Interviewer: The target is the bacterial thiamine biosynthesis protein ThiS: MVRVEMTPHLYRFFPALEKLEIEVPAGSVAEVVQAIDNIAPGFCDYVLDERGALRRHVLISVNDTVVIDRKTLSDQVADGGTVYIFQSLTGG

The starting design is a 64-residue minibinder: MTLKEAKKMYELAKETFNDMAENNFKGLSEKEKKKVIRFLKILLKLMKVLKKRIAEAIKKEAKQ

In silico complex, binder last:
Amino acid sequence: MVRVEMTPHLYRFFPALEKLEIEVPAGSVAEVVQAIDNIAPGFCDYVLDERGALRRHVLISVNDTVVIDRKTLSDQVADGGTVYIFQSLTGG
Amino acid sequence: MTLKEAKKMYELAKETFNDMAENNFKGLSEKEKKKVIRFLKILLKLMKVLKKRIAEAIKKEAKQ
Repeated sequence: MVRVEMTPHLYRFFPALEKLEIEVPAGSVAEVVQAIDNIAPGFCDYVLDERGALRRHVLISVNDTVVIDRKTLSDQVADGGTVYIFQSLTGG
Repeated sequence: MTLKEAKKMYELAKETFNDMAENNFKGLSEKEKKKVIRFLKILLKLMKVLKKRIAEAIKKEAKQ
């Protein structure tokens, strides 16, 4: 299982995520984001554009490593890893 | 990573850090404050790495 943590501002849009210790199946970053959307519908639409790329206001890291391939999100997250999702308030 | 991409990611990390540091402690539980501090530490590490990559990319372009 992979742990997911996100900036508190996202809880205002997705309150179902706020009080959960979020764990999802290991896989690509894209698969991790999809699994969060299964818990809180609309999450993918908020963080991804129509092509499945990260929107400019979103950063993701796998542990301490920033996800650079924002278009495919193909980075793999190993079992026991943590995905951090950051949102800029000034991003459009 | 191109110079343009590195600069964009650095500015996004900086904006996120400033937003979290300035606006996110008010009304938070102790658990939430610990999470914000952890995120701030991660953002600083990401910015340090990105700043180094930007400096390296500038040197490559200047040598052409």

Where does it sit?

Designer: Its two helices cover target strands bearing L59, Y84 and F86, and reach the neighbouring D64–I68 and S88–T90 loops and the helix at P8. All structures and binding changes here are computed predictions, unconfirmed by measurement.

Interviewer: Is the binder mutation T16E favourable for binding?

Designer: No, it is predicted to be unfavourable. T16, on helix 1, rests against target F86, and with glutamate the binder cannot be placed reliably. Burying a charge beside that ring is probably costly.

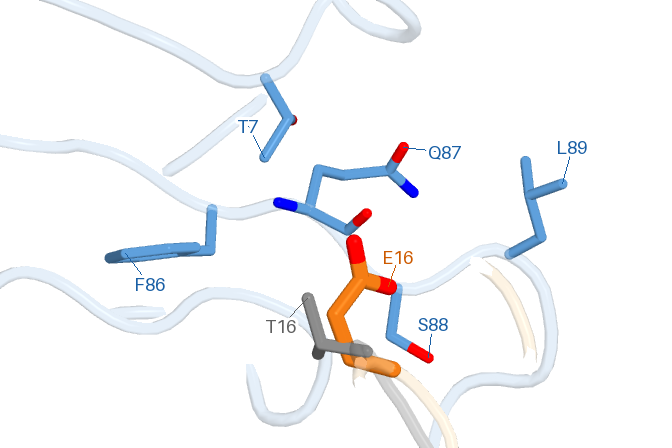
T16E is shown near target T7 and F86–L89, with the old side chain gray, the new orange and target residues blue. Dashes in these pictures mark polar contacts in a single prediction; a bond that most other predictions lack is treated as absent in the text.

Interviewer: Should D19P with L43P go into affinity maturation?

Designer: No, they are expected to undermine binding. D19 hydrogen-bonds to the target's L89 backbone and L43 touches target F86, while the variant has no dependable pose. Either proline could disrupt its helix.

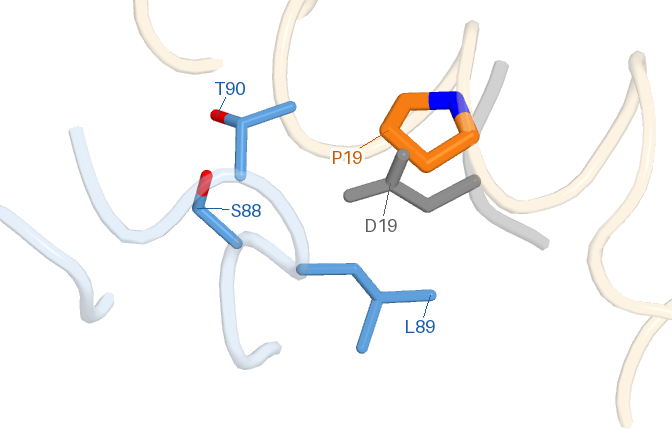
D19P is shown beside target S88, L89 and T90.

Interviewer: Where does E32A stand against the incumbent, our best design so far?

Designer: About level in predicted binding, so the starting design stays. Alanine removes a negative charge near target E18 and makes no lasting contact, suggesting that repulsion matters little.

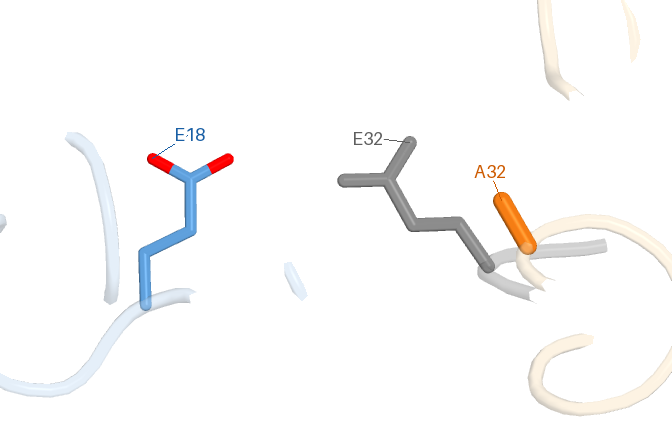
E32A is shown with target E18.

Interviewer: Is combining K35W, L43W and K45H favourable?

Designer: No, it is computed to be unfavourable. The original residues provide a hydrogen bond to target Y11, contact with target F86 and a salt bridge to target D64. No convincing complex emerges for the variant, and I can't single out a cause.

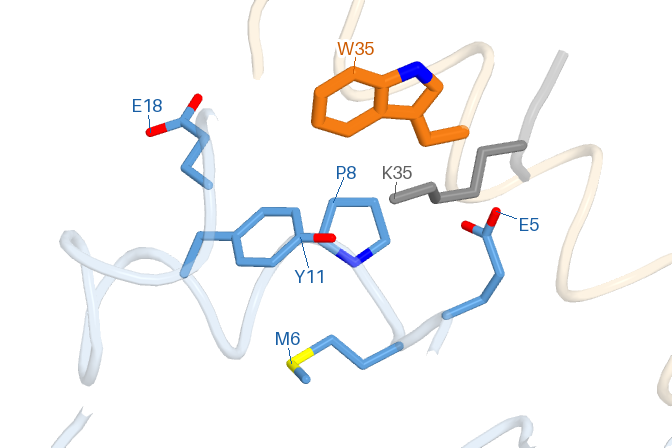
K35W is shown among target E5, M6, P8, Y11 and E18.

Interviewer: Should T16F be carried forward?

Designer: Yes, it boosts predicted binding greatly and gives a new incumbent. Threonine touches only target F86, whereas phenylalanine also reaches H57, V58, L59, Q87 and S88. The ring apparently fills a hollow between the strands, burying surface that threonine leaves uncovered.

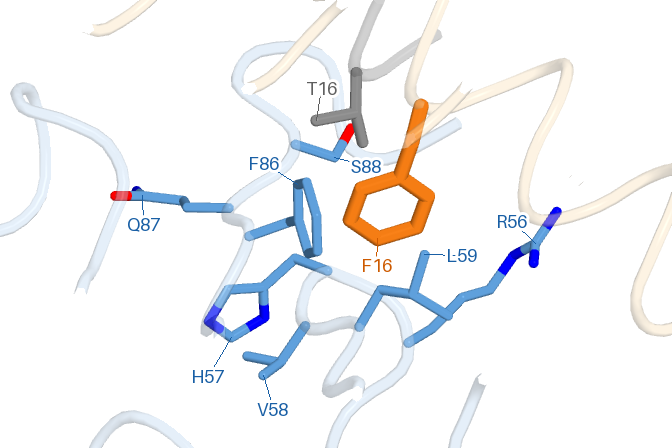
T16F is shown with target R56–L59 and F86–S88.

Interviewer: Where does F16T with N23W stand?

Designer: Far behind the incumbent, by prediction. Position 16 is reduced to touching target F86, while position 23 trades target L89 for P8 and H9. Losing the phenyl ring is the likely cost, though this step doesn't separate the two.

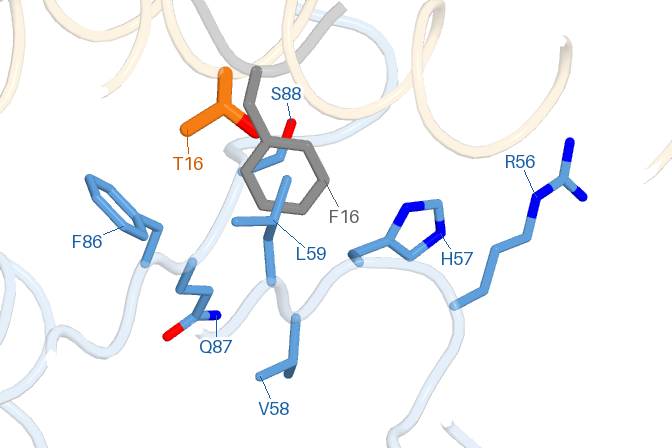
F16T is shown with target R56–L59 and F86–S88.

Interviewer: Is D19M a favourable change?

Designer: Yes, modelled binding improves, and it is kept. Aspartate hydrogen-bonds to target L89 and T90, whereas methionine simply lies against S88. Binder E5 and K8 also gain contact with target I68, although F16 loses target F86. Perhaps those hydrogen bonds never repay the cost of stripping water from a carboxylate.

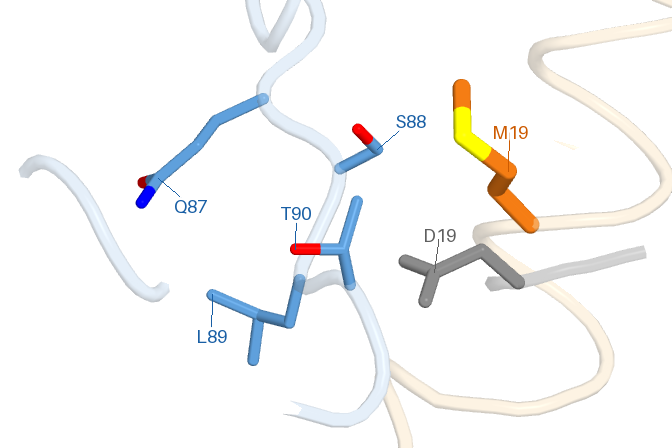
D19M is shown beside target Q87–T90.

Interviewer: Should N23W, E32D and L43Y go in together?

Designer: No, they are predicted to undermine binding severely. In the incumbent, N23 hydrogen-bonds to the target's L89 backbone, E32 forms a salt bridge with target R12, and L43 meets target F86. Added bulk or a shorter acid could spoil these, but the variant's placement is too uncertain to tell.

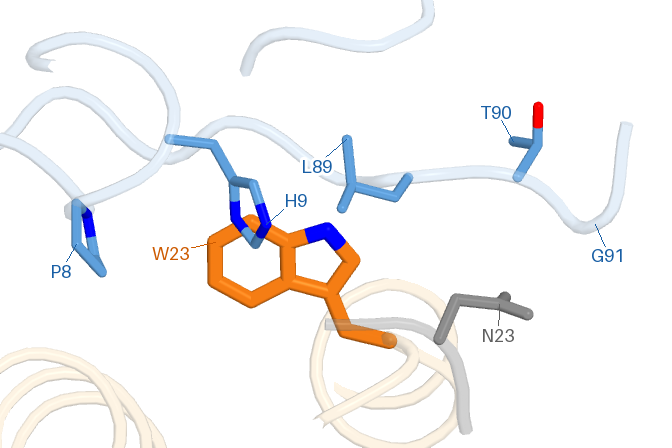
N23W, overlaid on the earlier design's pose, is shown near target P8, H9 and L89–G91.

Interviewer: How does M9E compare with the incumbent?

Designer: It falls behind in predicted binding. Methionine touches target T65, V66 and I68. Glutamate hydrogen-bonds to that loop's V66 backbone but loses T65, which seems a poor exchange in this design.

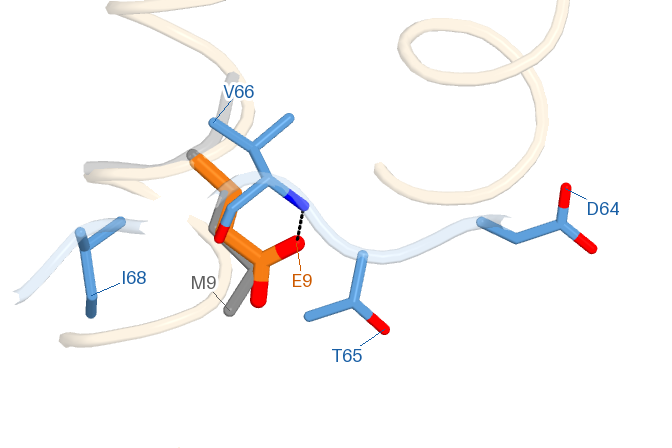
M9E is shown with target D64, T65, V66 and I68.

Interviewer: Is F16T favourable on its own?

Designer: No, the prediction is strongly unfavourable. The ring's contacts with target H57, V58 and L59 vanish, threonine only grazes F86 through S88, and the binder shifts. This isolates position 16 and suggests that phenylalanine anchors the pose.

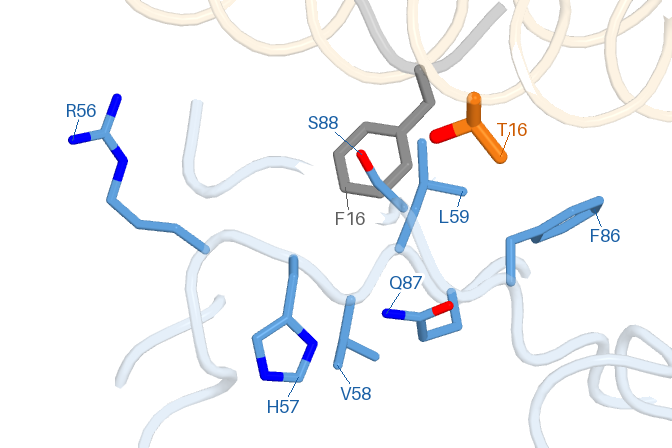
F16T is shown among target R56–L59 and F86–S88.

Interviewer: Does K8R belong in affinity maturation?

Designer: It's optional, since computed binding is essentially unaffected, and lysine stays. Both lean on target I68, presumably through their similar hydrocarbon stems.

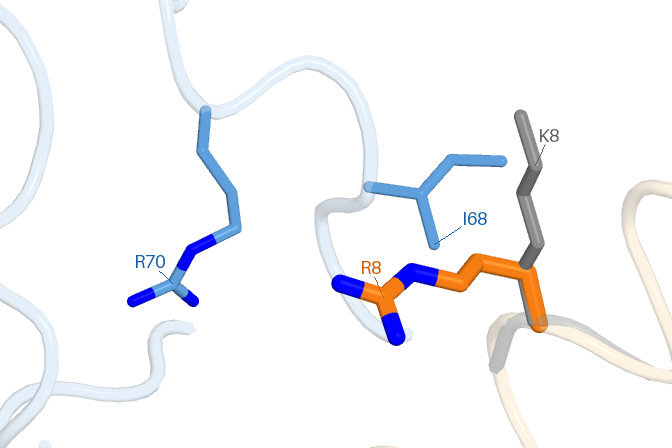
K8R is shown near target I68 and R70.

Interviewer: Where do F16I, K35I and R38Y together stand?

Designer: Far behind, as modelled. I16 touches target L59 and F86 but misses H57, V58 and S88. I35 swaps a hydrogen bond to target Y11 for contact with P8, and Y38 replaces the salt bridge to target E5 with a hydrogen bond. Any could contribute, though the missing ring fits earlier steps.

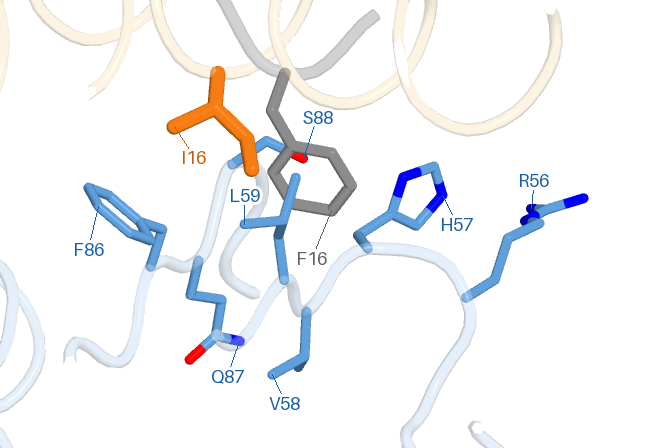
F16I is shown with target R56–L59 and F86–S88.

Interviewer: Is M47Q favourable?

Designer: No, predicted binding drops sharply. Neither residue keeps a hold on the target, so direct contacts don't explain it. Binder K8, M9 and L12 lose contacts along the target's T65–I68 loop, so methionine may help position the two helices.

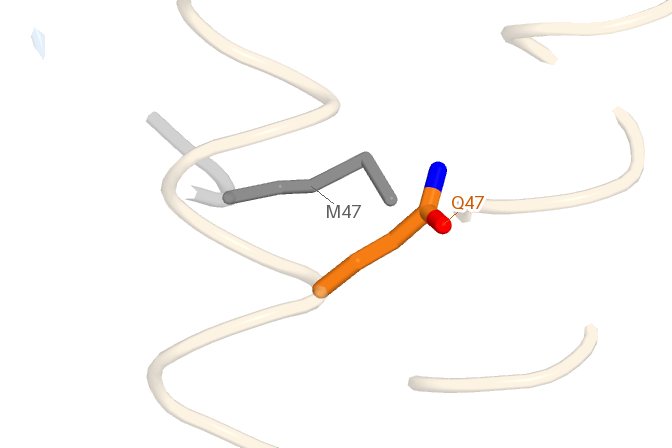
M47Q is shown with no target residue close enough to draw.

Interviewer: Should M9E, K35E and V36T go forward together?

Designer: Yes, they are expected to boost binding, and all three join the incumbent. E9 again hydrogen-bonds to the target's V66 backbone, this time keeping T65. Position 35 gives up target Y11 for P8, T36 loosens its contact with that proline, and binder R53 gains a hydrogen bond to the target's D64 backbone. The gain is hard to assign: M9E alone fares worse, and E35 sits near the like-charged target E5. A mutation's value evidently depends on what accompanies it.

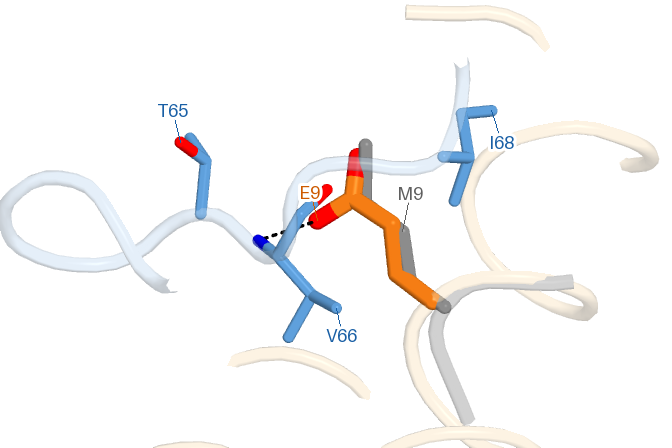
M9E is shown beside target T65, V66 and I68.

Interviewer: Where does F16I with M20F stand?

Designer: Far behind in the predictions. Isoleucine again misses target H57 and V58, while position 20 moves from target F86 and S88 to T7, H9 and L89. Binder E9 also loses its backbone hydrogen bond to target V66. A ring one turn along seems no substitute for F16.

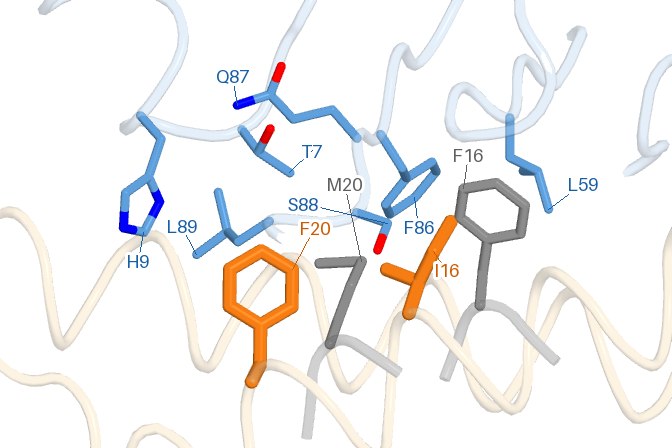
F16I and M20F are shown with target T7, H9, L59 and F86–L89.

Interviewer: Is M19D with V49A favourable?

Designer: No, it is modelled as unfavourable. Position 19 moves from target S88 to T90, position 49 loses its faint touch on target D64, and binder R53 loses its hydrogen bond there. That agrees with the earlier preference for M19, without isolating it.

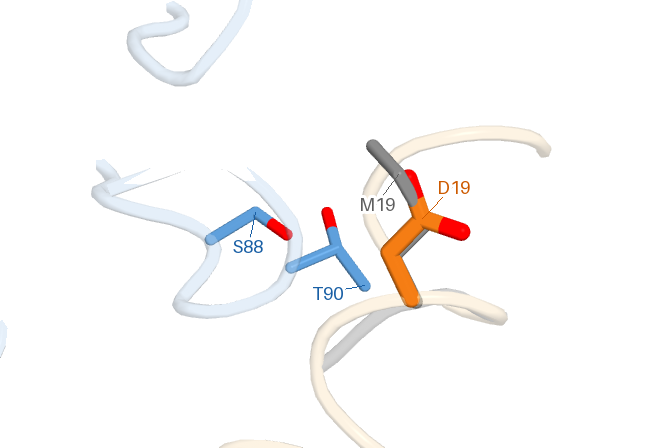
M19D is shown near target S88 and T90.

Interviewer: Should V49A with L50S go into affinity maturation?

Designer: Yes, predicted binding improves, and both are kept. V49 and L50 only brush the target's D64 loop. Afterwards A49 rests against target D64, S50 makes no stable contact, and binder L46 gains target S61, V66 and F86. Smaller side chains may let helix 2 settle closer, but the credit belongs to the pair.

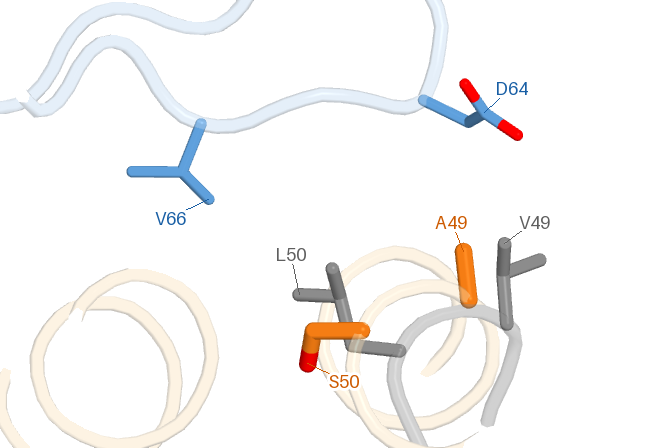
V49A and L50S are shown with target D64 and V66.

Interviewer: Which design is best overall?

Designer: The one carrying M9E, T16F, D19M, K35E, V36T, V49A and L50S, predicted to bind far better than the start, with a confidently modelled interface: MTLKEAKKEYELAKEFFNMMAENNFKGLSEKEKKETIRFLKILLKLMKASKKRIAEAIKKEAKQ

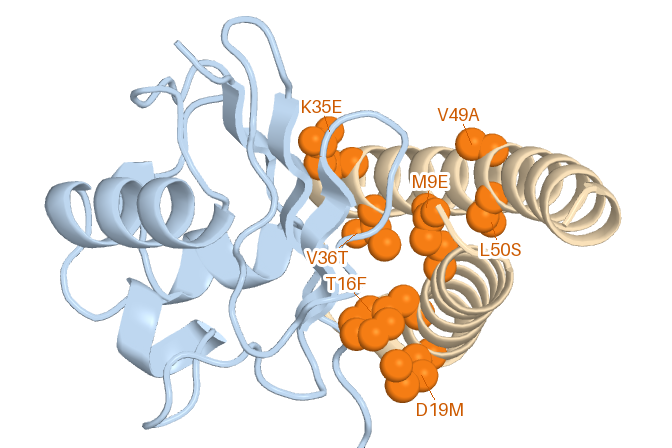
The final complex is shown with the target pale blue, the binder pale orange and side chains differing from the start as orange spheres.

Interviewer: So what does this target want from a binder?

Designer: Above all, the predictions favour phenylalanine at binder position 16, against target H57, V58, L59 and S88. Around it, hydrophobic L12, M20, F39, I42, L43 and L46 cover the target's L59, V66, Y84 and F86 surface, though none is tested alone. Methionine is preferred to aspartate at 19, and to glutamine at 47, away from the interface.

At the rim, the favoured design pairs binder E32, R38 and R53 with the opposite charges of target R12, E5 and D64. Small residues at 49 and 50 help as a pair, and E9, E35 and T36 as a set. The predictions argue against charged or smaller, branched residues at 16, and against the combinations that put prolines in the helices or a bulky aromatic at 43.